Client: My target is a thioesterase superfamily protein from Actinomycetes, possibly just one domain of it.

Target sequence: MSRRFTYDVPVRWSDMDAYGHVNNARFLTLYEEARVAMFFVGARNHGLGSFEEGIVIARHEIDYLRPVDFGEPVRVEMWISELRAAAFTVSYELFDDGVLASRAKSVCVPYHLAAGHPRRLTDAERDFLKPYVEVA

Starting binder, a 70-residue minibinder: SLRERLKANQINDIKALIEEIEKNGPDPKILDEFDMQLEAFEELFMHDEDDIEAQSFYRSAKAIFDKLAS

Backbone model:
């Protein structure tokens, strides 16, 4: 069975809009913190540092289902919903106090950013991602 | 911008792969690299339908690859 990578992201006072809810644009930052936790910190802890060479984001898709209030960290669950030769899609669900508040997708292209060229995922990277792959 | 530099780099990479194929034939490693570059280019740049040069370049390069892979 596939699994989801889970990370609790703090909600900051500076994330709030005038209505007392997380500003819609700040959801991108919350999802980015979860990606950093998975692909840089989590992968590094498994002996894999190559994602740090770069990932270029082609696009995001975000659904805003419920407002998120200032308070406890939100829980982000992440999985891989599509794994292609030169791209992969990260899917997310964001929970505020156990209630689904947002869904998202990010289309990611592995890169050697220092060299400025795209690259394939390595076998080690594919092995790292494989437990998180869910077919819709 | 970063995206314009990445686009220019990929155009040059793909041109070099096509030139290599013309010179030395369609080696499987070169075809594999060509396929990867086309997929990355498509994901990153083909949603800009108004970029006529990129659209034309990609379609021409893809047609070459598809013929070689058939």
């Amino acid at each position: 069975m596939s699994r989801r990578f889970t990370y609790d992201v703090p909600v900051r006072w500076s994330d709030m809009d005038a209505y007392g809810h997380v500003n819609n644009a700040r959801f991108l930052t919350l999802y980015e913190e979860a990606r950093v936790a998975m692909f840089f910190v989590g992968a590094r802890n498994h002996g894999l540092g190559s994602f740090e060479e770069g990932i270029v984001i082609a696009r995001h898709e975000i659904d805003y289902l419920r407002p998120v209030d200032f308070g406890e960290p939100v829980r982000v669950e992440m999985w891989i919903s599509e794994l292609r030769a030169a791209a992969f899609t990260v899917s997310y669900e964001l929970f505020d106090d156990g209630v689904l508040a947002s869904r998202a997708k990010s289309v990611c292209v592995p890169y050697h950013l220092a060299a400025g060229h795209p690259r394939r995922l390595t076998d080690a990277e594919r092995d790292f991602l494989k437990p998180y792959v869910e077919v819709a | 911008s970063l995206r314009e530099r990445l686009k220019a780099n990929q155009i040059n990479d793909i041109k070099a792969l096509i030139e290599e194929i013309e010179k030395n034939g369609p080696d499987p490693k070169i075809l594999d690299e060509f396929d990867m570059q086309l997929e990355a280019f498509e994901e990153l740049f083909m949603h800009d339908e108004d970029d006529i040069e990129a659209q034309s370049f990609y379609r021409s390069a893809k047609a070459i690859f598809d013929k070689l892979a058939s």

What is the site like?

Consultant: It combines strand residues, including V56, V109, Y111 and G116 to P118, with loop residues, including R84 to A87 and R120. The binder's first helix lies against Y111 and G116 to P118, while its second runs from R120 past the R84 loop to V56. In this discussion, residues numbered 56 or higher are the target's, and the rest are the binder's. All structures and binding effects here are model predictions, so experiments could show otherwise.

Client: Does E43->T with L44->V weaken binding?

Consultant: No, it is predicted to strengthen it. T43 gives up the glutamate's salt bridges to R59 and R84 and rests on V109. V44 keeps V56 and V109 but leaves A58 and Y111, and binder Q10 now packs against Y111. Shorter side chains may let the helix sit more snugly on these strands, though neither edit can be credited alone. Both enter the working design.

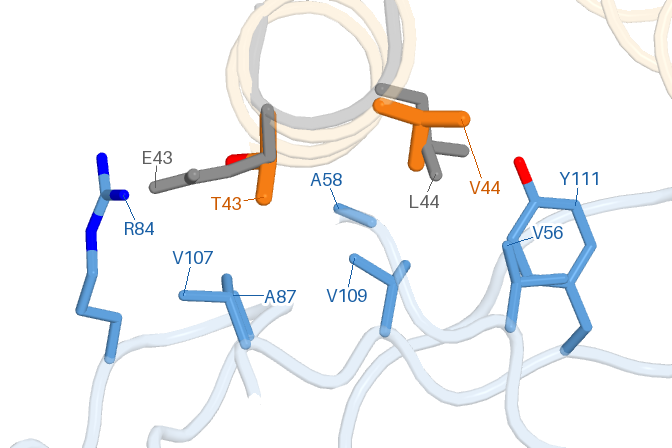
E43->T and L44->V near target V56, R84, V109 and Y111, with old side chains gray, new ones orange and target residues blue. Here and below, any dashes link polar atoms that lie close in one sampled model; the text follows the consensus of the predictions, so the two can differ.

Client: Evaluate the effect of L6->F, Q10->E and E33->D on affinity.

Consultant: Predicted affinity decreases. F6 adds V56 to the leucine's contacts with Y111, L113 and G116. E10 still hydrogen-bonds to Y111 but stops packing on it, perhaps because the ring at position 6 crowds that corner. Position 33 makes no lasting contact either way.

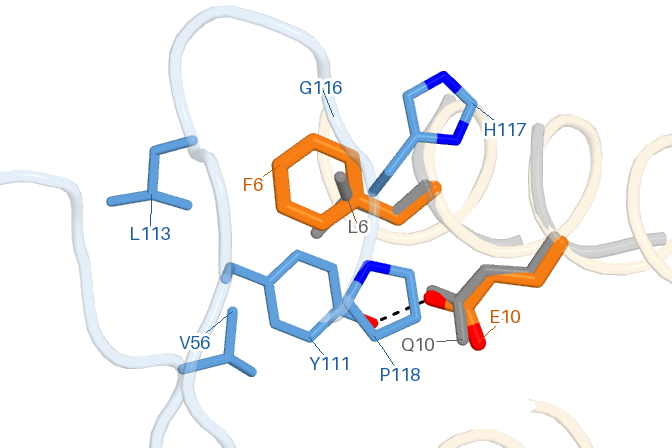
L6->F and Q10->E beside target V56, Y111, L113 and P118.

Client: L6->F with A40->M: keep or toss, binding-wise?

Consultant: Toss; modelled binding worsens sharply, and no reliable bound structure emerges. L6 normally lies against Y111 and A40 against P118. Enlarging both may hold the helices off the surface, but that is an inference from the old contacts.

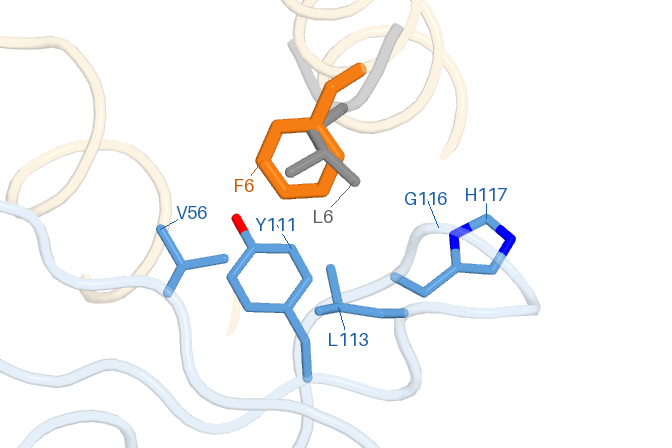
L6->F, overlaid on the earlier pose, near target Y111, L113 and G116.

Client: Do D32->Q and E39->G make this a weaker binder?

Consultant: Yes, much weaker in the prediction. Q32 keeps its backbone hydrogen bond to R120 but loses the salt bridge. Glycine forfeits everything E39 provides: packing, a salt bridge to R84, and hydrogen bonds to the backbone of A85, A86 and A87. A carboxylate suits such a loop because it can accept bonds from successive backbone NH groups, so this is probably the greater loss.

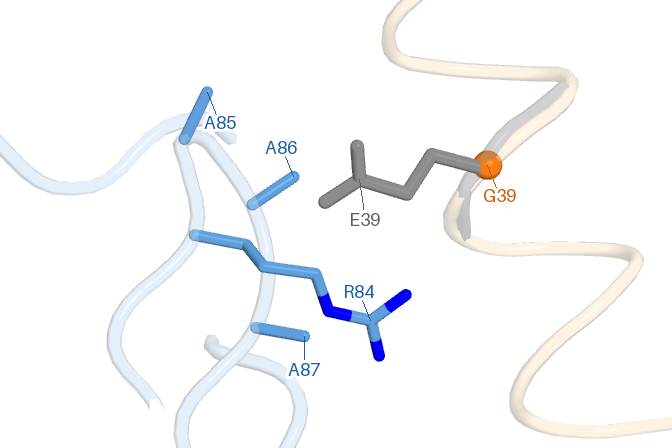
E39->G at the target loop from R84 to A87.

Client: Is binding preserved with Q10->T and Q37->M?

Consultant: No, it is predicted to be reduced. T10 retains the hydrogen bond to Y111 and the contact with P118, but no longer packs on the tyrosine. M37 settles against P118, which the glutamine only grazes, and binder D13 gains packing on H117. Those gains apparently fall short.

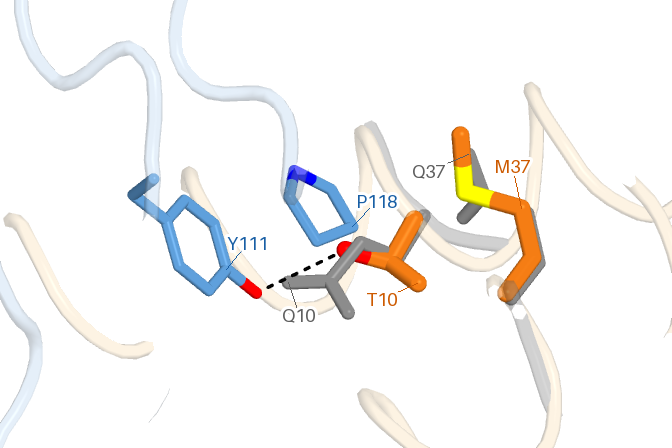
Q10->T and Q37->M beside target Y111 and P118.

Client: Does combining D32->N, E39->L and F45->L weaken binding?

Consultant: Yes, greatly, according to the model, which cannot place the binder with confidence. The charges that pair with R120 and R84 both disappear, and a leucine side chain cannot hydrogen-bond to the loop. F45 only brushes Y111, so its direct contribution seems small.

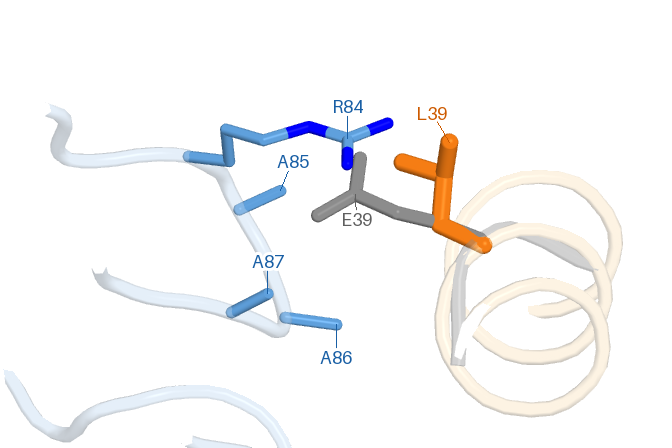
E39->L, overlaid on the earlier pose, at target R84 to A87.

Client: What do L6->P and D13->E do to affinity?

Consultant: Computed affinity falls steeply, with no dependable pose. Proline lacks the backbone NH a helix needs, so it may distort the first helix as well as disrupt packing on Y111, L113 and G116. The longer E13 might also misplace the hydrogen bond to H117.

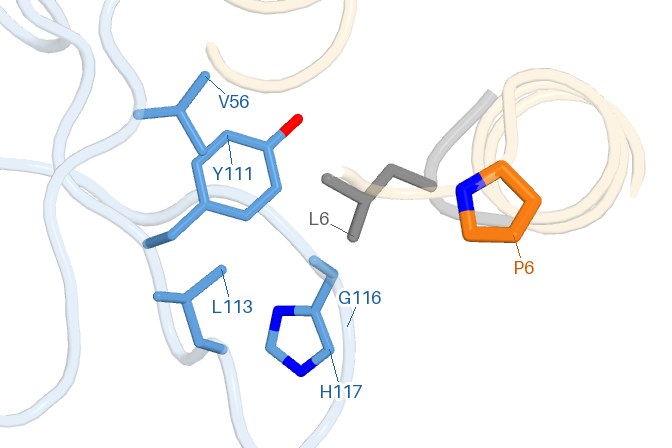
L6->P near target Y111, L113, G116 and H117.

Client: Q37->N with V44->I: keep or toss?

Consultant: Toss; predicted binding worsens. Position 37 skims P118 before and after. I44 keeps V56 and V109 and reaches Y111, while binder Q10 loses its packing there. The starting leucine shows the same trade, suggesting that a larger residue at 44 competes with position 10 for the tyrosine.

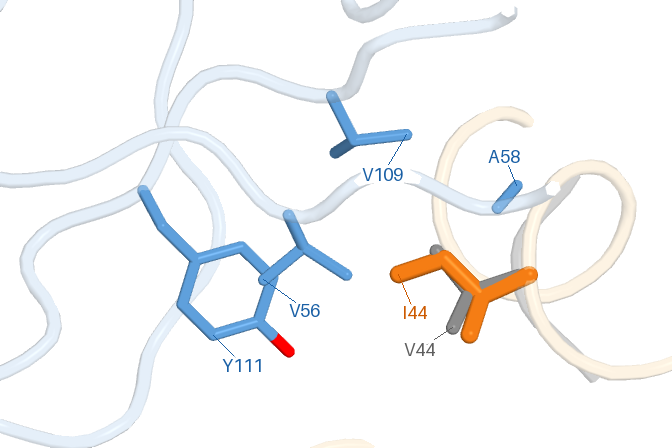
V44->I against target V56, V109 and Y111.

Client: Do N9->T, T43->L and V44->R make the binder weaker?

Consultant: Yes, it is expected to be far weaker, and its placement is uncertain. Arginine brings a long, charged side chain to the nonpolar V56 and V109 patch, and leucine adds bulk next door. Threonine may also be too short to reproduce N9's hydrogen bond to the G116 backbone.

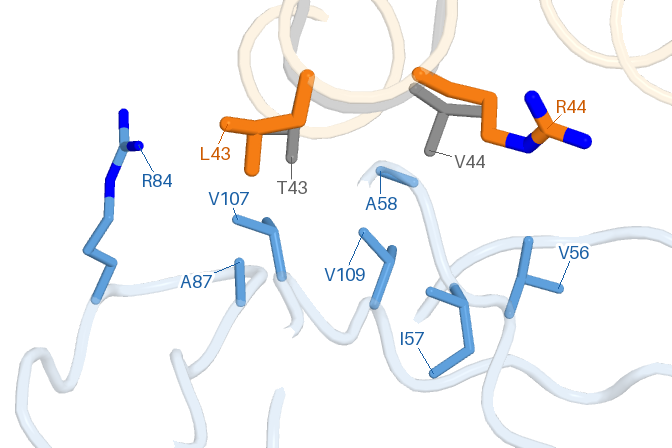
T43->L and V44->R near target V56, A58 and V109.

Client: Does binding survive N9->Y, D13->T and E39->D?

Consultant: No, the prediction is much poorer and offers no trustworthy complex. The edits alter the hydrogen-bond partners of G116, H117 and the R84 loop all at once. Aspartate retains the charge at 39 but may lack the reach, although this variant cannot separate that from the other changes.

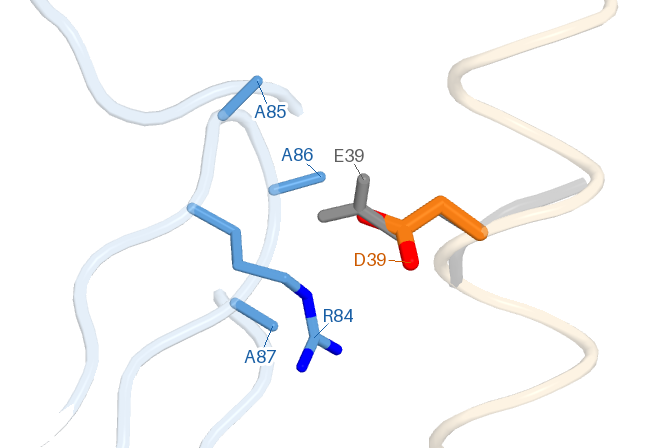
E39->D beside target R84, A85, A86 and A87.

Client: Does the set Q10->R, E39->K and E42->N weaken binding?

Consultant: Yes, severely in the model, which finds no convincing pose. K39 puts a positive charge where the carboxylate meets R84 and the loop backbone. R10 adds another, with extra length, by Y111 and P118. E42 has only a glancing contact with R84, but losing its charge may compound the mismatch.

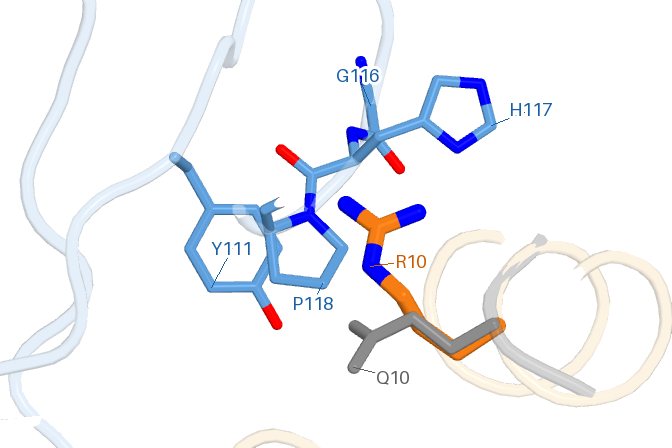
Q10->R, overlaid on the earlier pose, near target Y111, H117 and P118.

Client: Evaluate L6->Q, D32->E and A40->E for their effect on affinity.

Consultant: Predicted affinity drops heavily, leaving the bound arrangement unresolved. Glutamine makes the contact with Y111 and L113 more polar, and E40 brings bulk and charge to where alanine meets P118. E32 could in principle still pair with R120, so I suspect the other edits more.

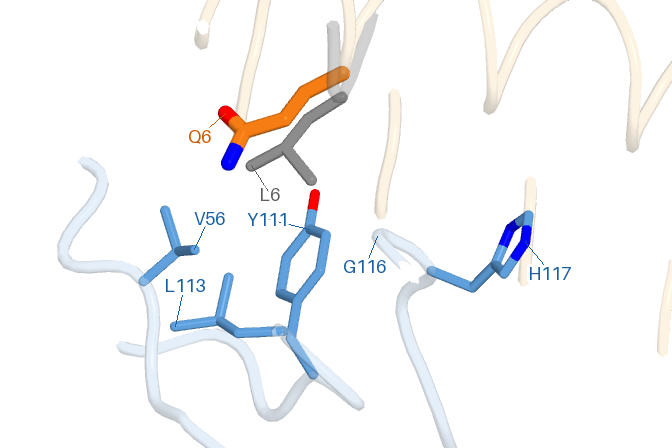
L6->Q, overlaid on the earlier pose, near target Y111, L113 and G116.

Client: M36->I with E39->Y: keep or toss?

Consultant: Toss; computed binding worsens. I36 holds A86 and R120 but loses the methionine's reach to P118 and R119. Y39 packs on R84 and A87 and hydrogen-bonds to R84, yet makes none of the bonds to the loop backbone. Binder N9 and D32 also lose hydrogen bonds to G116 and R120, suggesting a wider loosening.

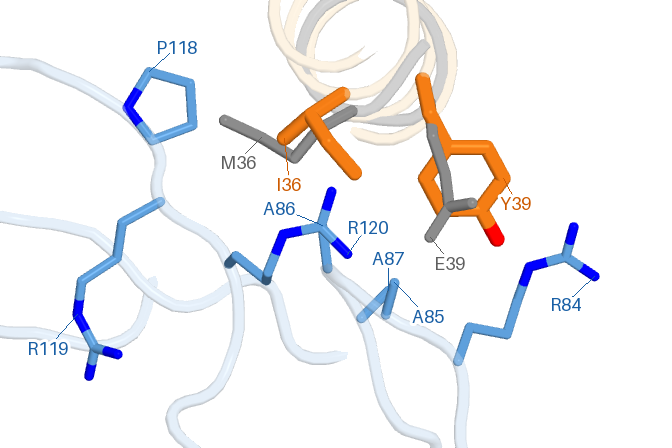
M36->I and E39->Y among target R84 to A87 and P118 to R120.

Client: Do Q10->E, M36->F and D50->R make it a weaker binder?

Consultant: No, a much stronger one, by prediction. F36 keeps the methionine's contacts with A86, P118, R119 and R120 and adds A85, so its flat ring plausibly fills the space between these segments better. Binder E33 gains a salt bridge to R120. E10 keeps the glutamine's contacts with Y111 and P118, and position 50 has no stable contact before or after. F36 is the likeliest contributor, though it is not isolated. All three edits join the working design.

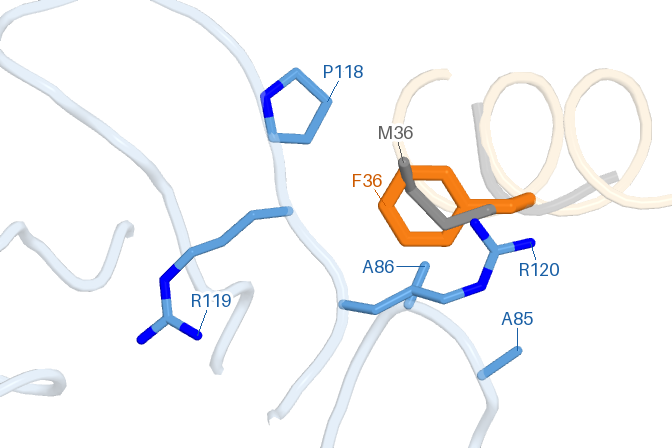
M36->F among target A85, A86, P118, R119 and R120.

Client: Is binding preserved with E10->I, F36->E and T43->N?

Consultant: No, it is predicted to be far lower, without a credible pose. Glutamate replaces the ring's broad packing with a charge beside A85, A86 and P118. Isoleucine cannot hydrogen-bond to Y111. Asparagine may also disturb the fit of T43, which in the working design touches V109 and hydrogen-bonds to R84.

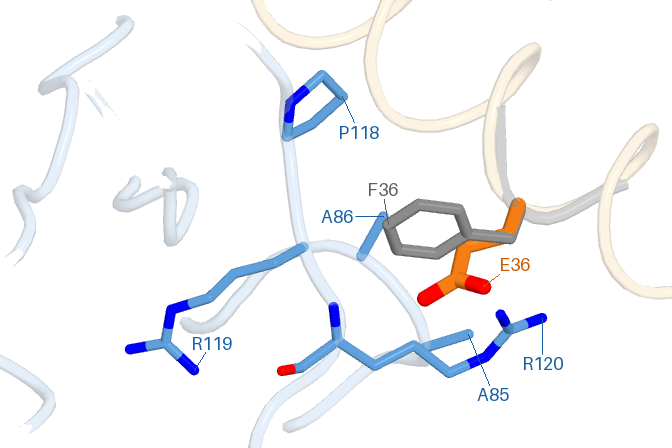
F36->E, overlaid on the earlier pose, near target A85, A86 and P118 to R120.

Client: Does E39->L with A40->N weaken binding?

Consultant: Yes, the predicted loss is large. L39 just grazes A86, and the hydrogen bonds to the A85 and A86 backbone vanish. N40 stays on P118 and gains a hydrogen bond to Y111, but binder F36, T43 and V44 lose contact with A85, V109 and V56 respectively. The second helix seems less well seated.

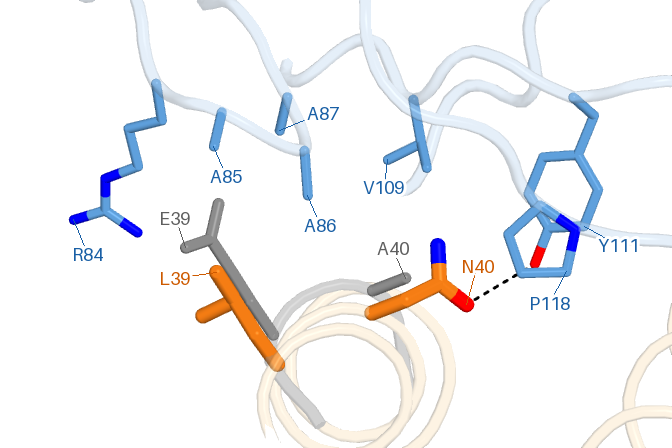
E39->L and A40->N near target R84 to A87, Y111 and P118.

Client: How do E39->K and V44->E affect affinity?

Consultant: Modelled affinity decreases greatly, and the binder shifts position. K39 abandons the loop apart from a faint touch on A86. E44 keeps V109 but trades V56 for packing and a hydrogen bond with Y111. Binder E10 stops packing on Y111 and L6 leaves L113, so the new bond comes with losses along the first helix.

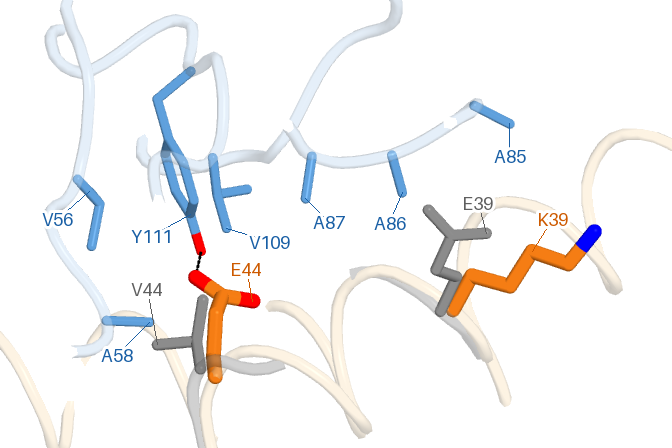
E39->K and V44->E near target V56, A86, V109 and Y111.

Client: E33->W, A40->M and V44->F: keep or toss?

Consultant: Toss; expected binding is far worse. W33 loses the salt bridge to R120 and finds no steady partner. M40 adds A86 and V109, F44 swaps V56 for A58, and binder E42 gains a salt bridge to R84. However, L6 loses Y111, L113 and G116. The added bulk may prop the first helix away from the target.

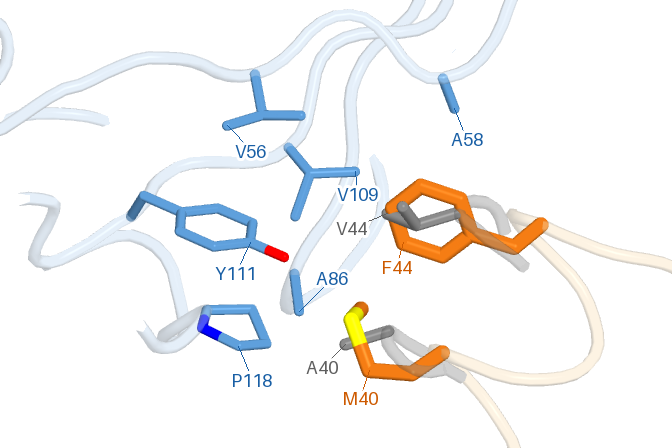
A40->M and V44->F near target V56, A58, A86, V109 and P118.

Client: Do D13->Q, F36->W and E39->W make a weaker binder?

Consultant: Yes, far weaker by prediction, with no well-defined complex. Neighboring tryptophans may overfill the space by A85 and A86, and W39 cannot accept the loop's backbone hydrogen bonds as glutamate does. Q13 also changes the partner of H117.

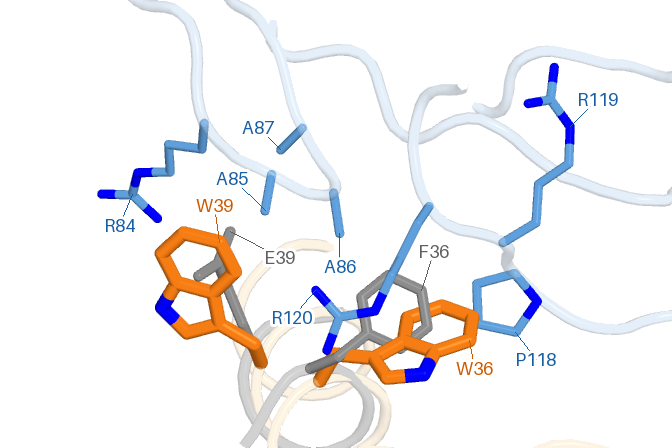
F36->W and E39->W near target R84 to A87 and P118 to R120.

Client: Which design is best overall?

Consultant: The one carrying Q10->E, M36->F, E43->T, L44->V and D50->R. It is predicted to bind far better than the start, with a confidently modelled interface.

Final sequence: SLRERLKANEINDIKALIEEIEKNGPDPKILDEFDFQLEAFETVFMHDERDIEAQSFYRSAKAIFDKLAS

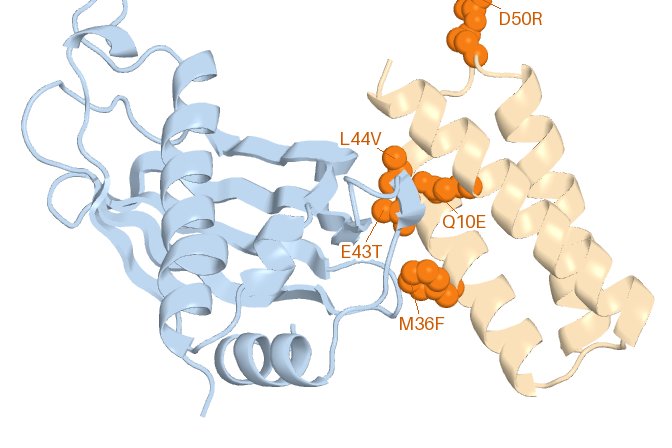
The final complex, with the target pale blue, the binder pale orange and side chains that differ from the start as orange spheres.

Client: What does this target want from a binder?

Consultant: The predictions favor glutamate at binder position 39, bonded to the backbone of the target's A85 and A86, and phenylalanine at 36, spanning that loop and P118 to R120. They favor compact side chains further along: alanine at 40 on P118, threonine at 43 on V109, and valine at 44 on V56 and V109. Acidic residues at 32 and 33 pair with R120.

On the first helix, they favor leucine at 6 against Y111 and L113, with N9 and D13 bonding to G116 and H117. Position 10 suits glutamate or glutamine, which can both pack on Y111 and hydrogen-bond to it.

Every variant replacing E39 fares worse, as does every one replacing L6 or A40, although edits always come in groups and individual blame remains uncertain. The predictions argue against bulk or charge at 40 and 44, proline in the first helix, and new contacts won at the expense of the existing fit.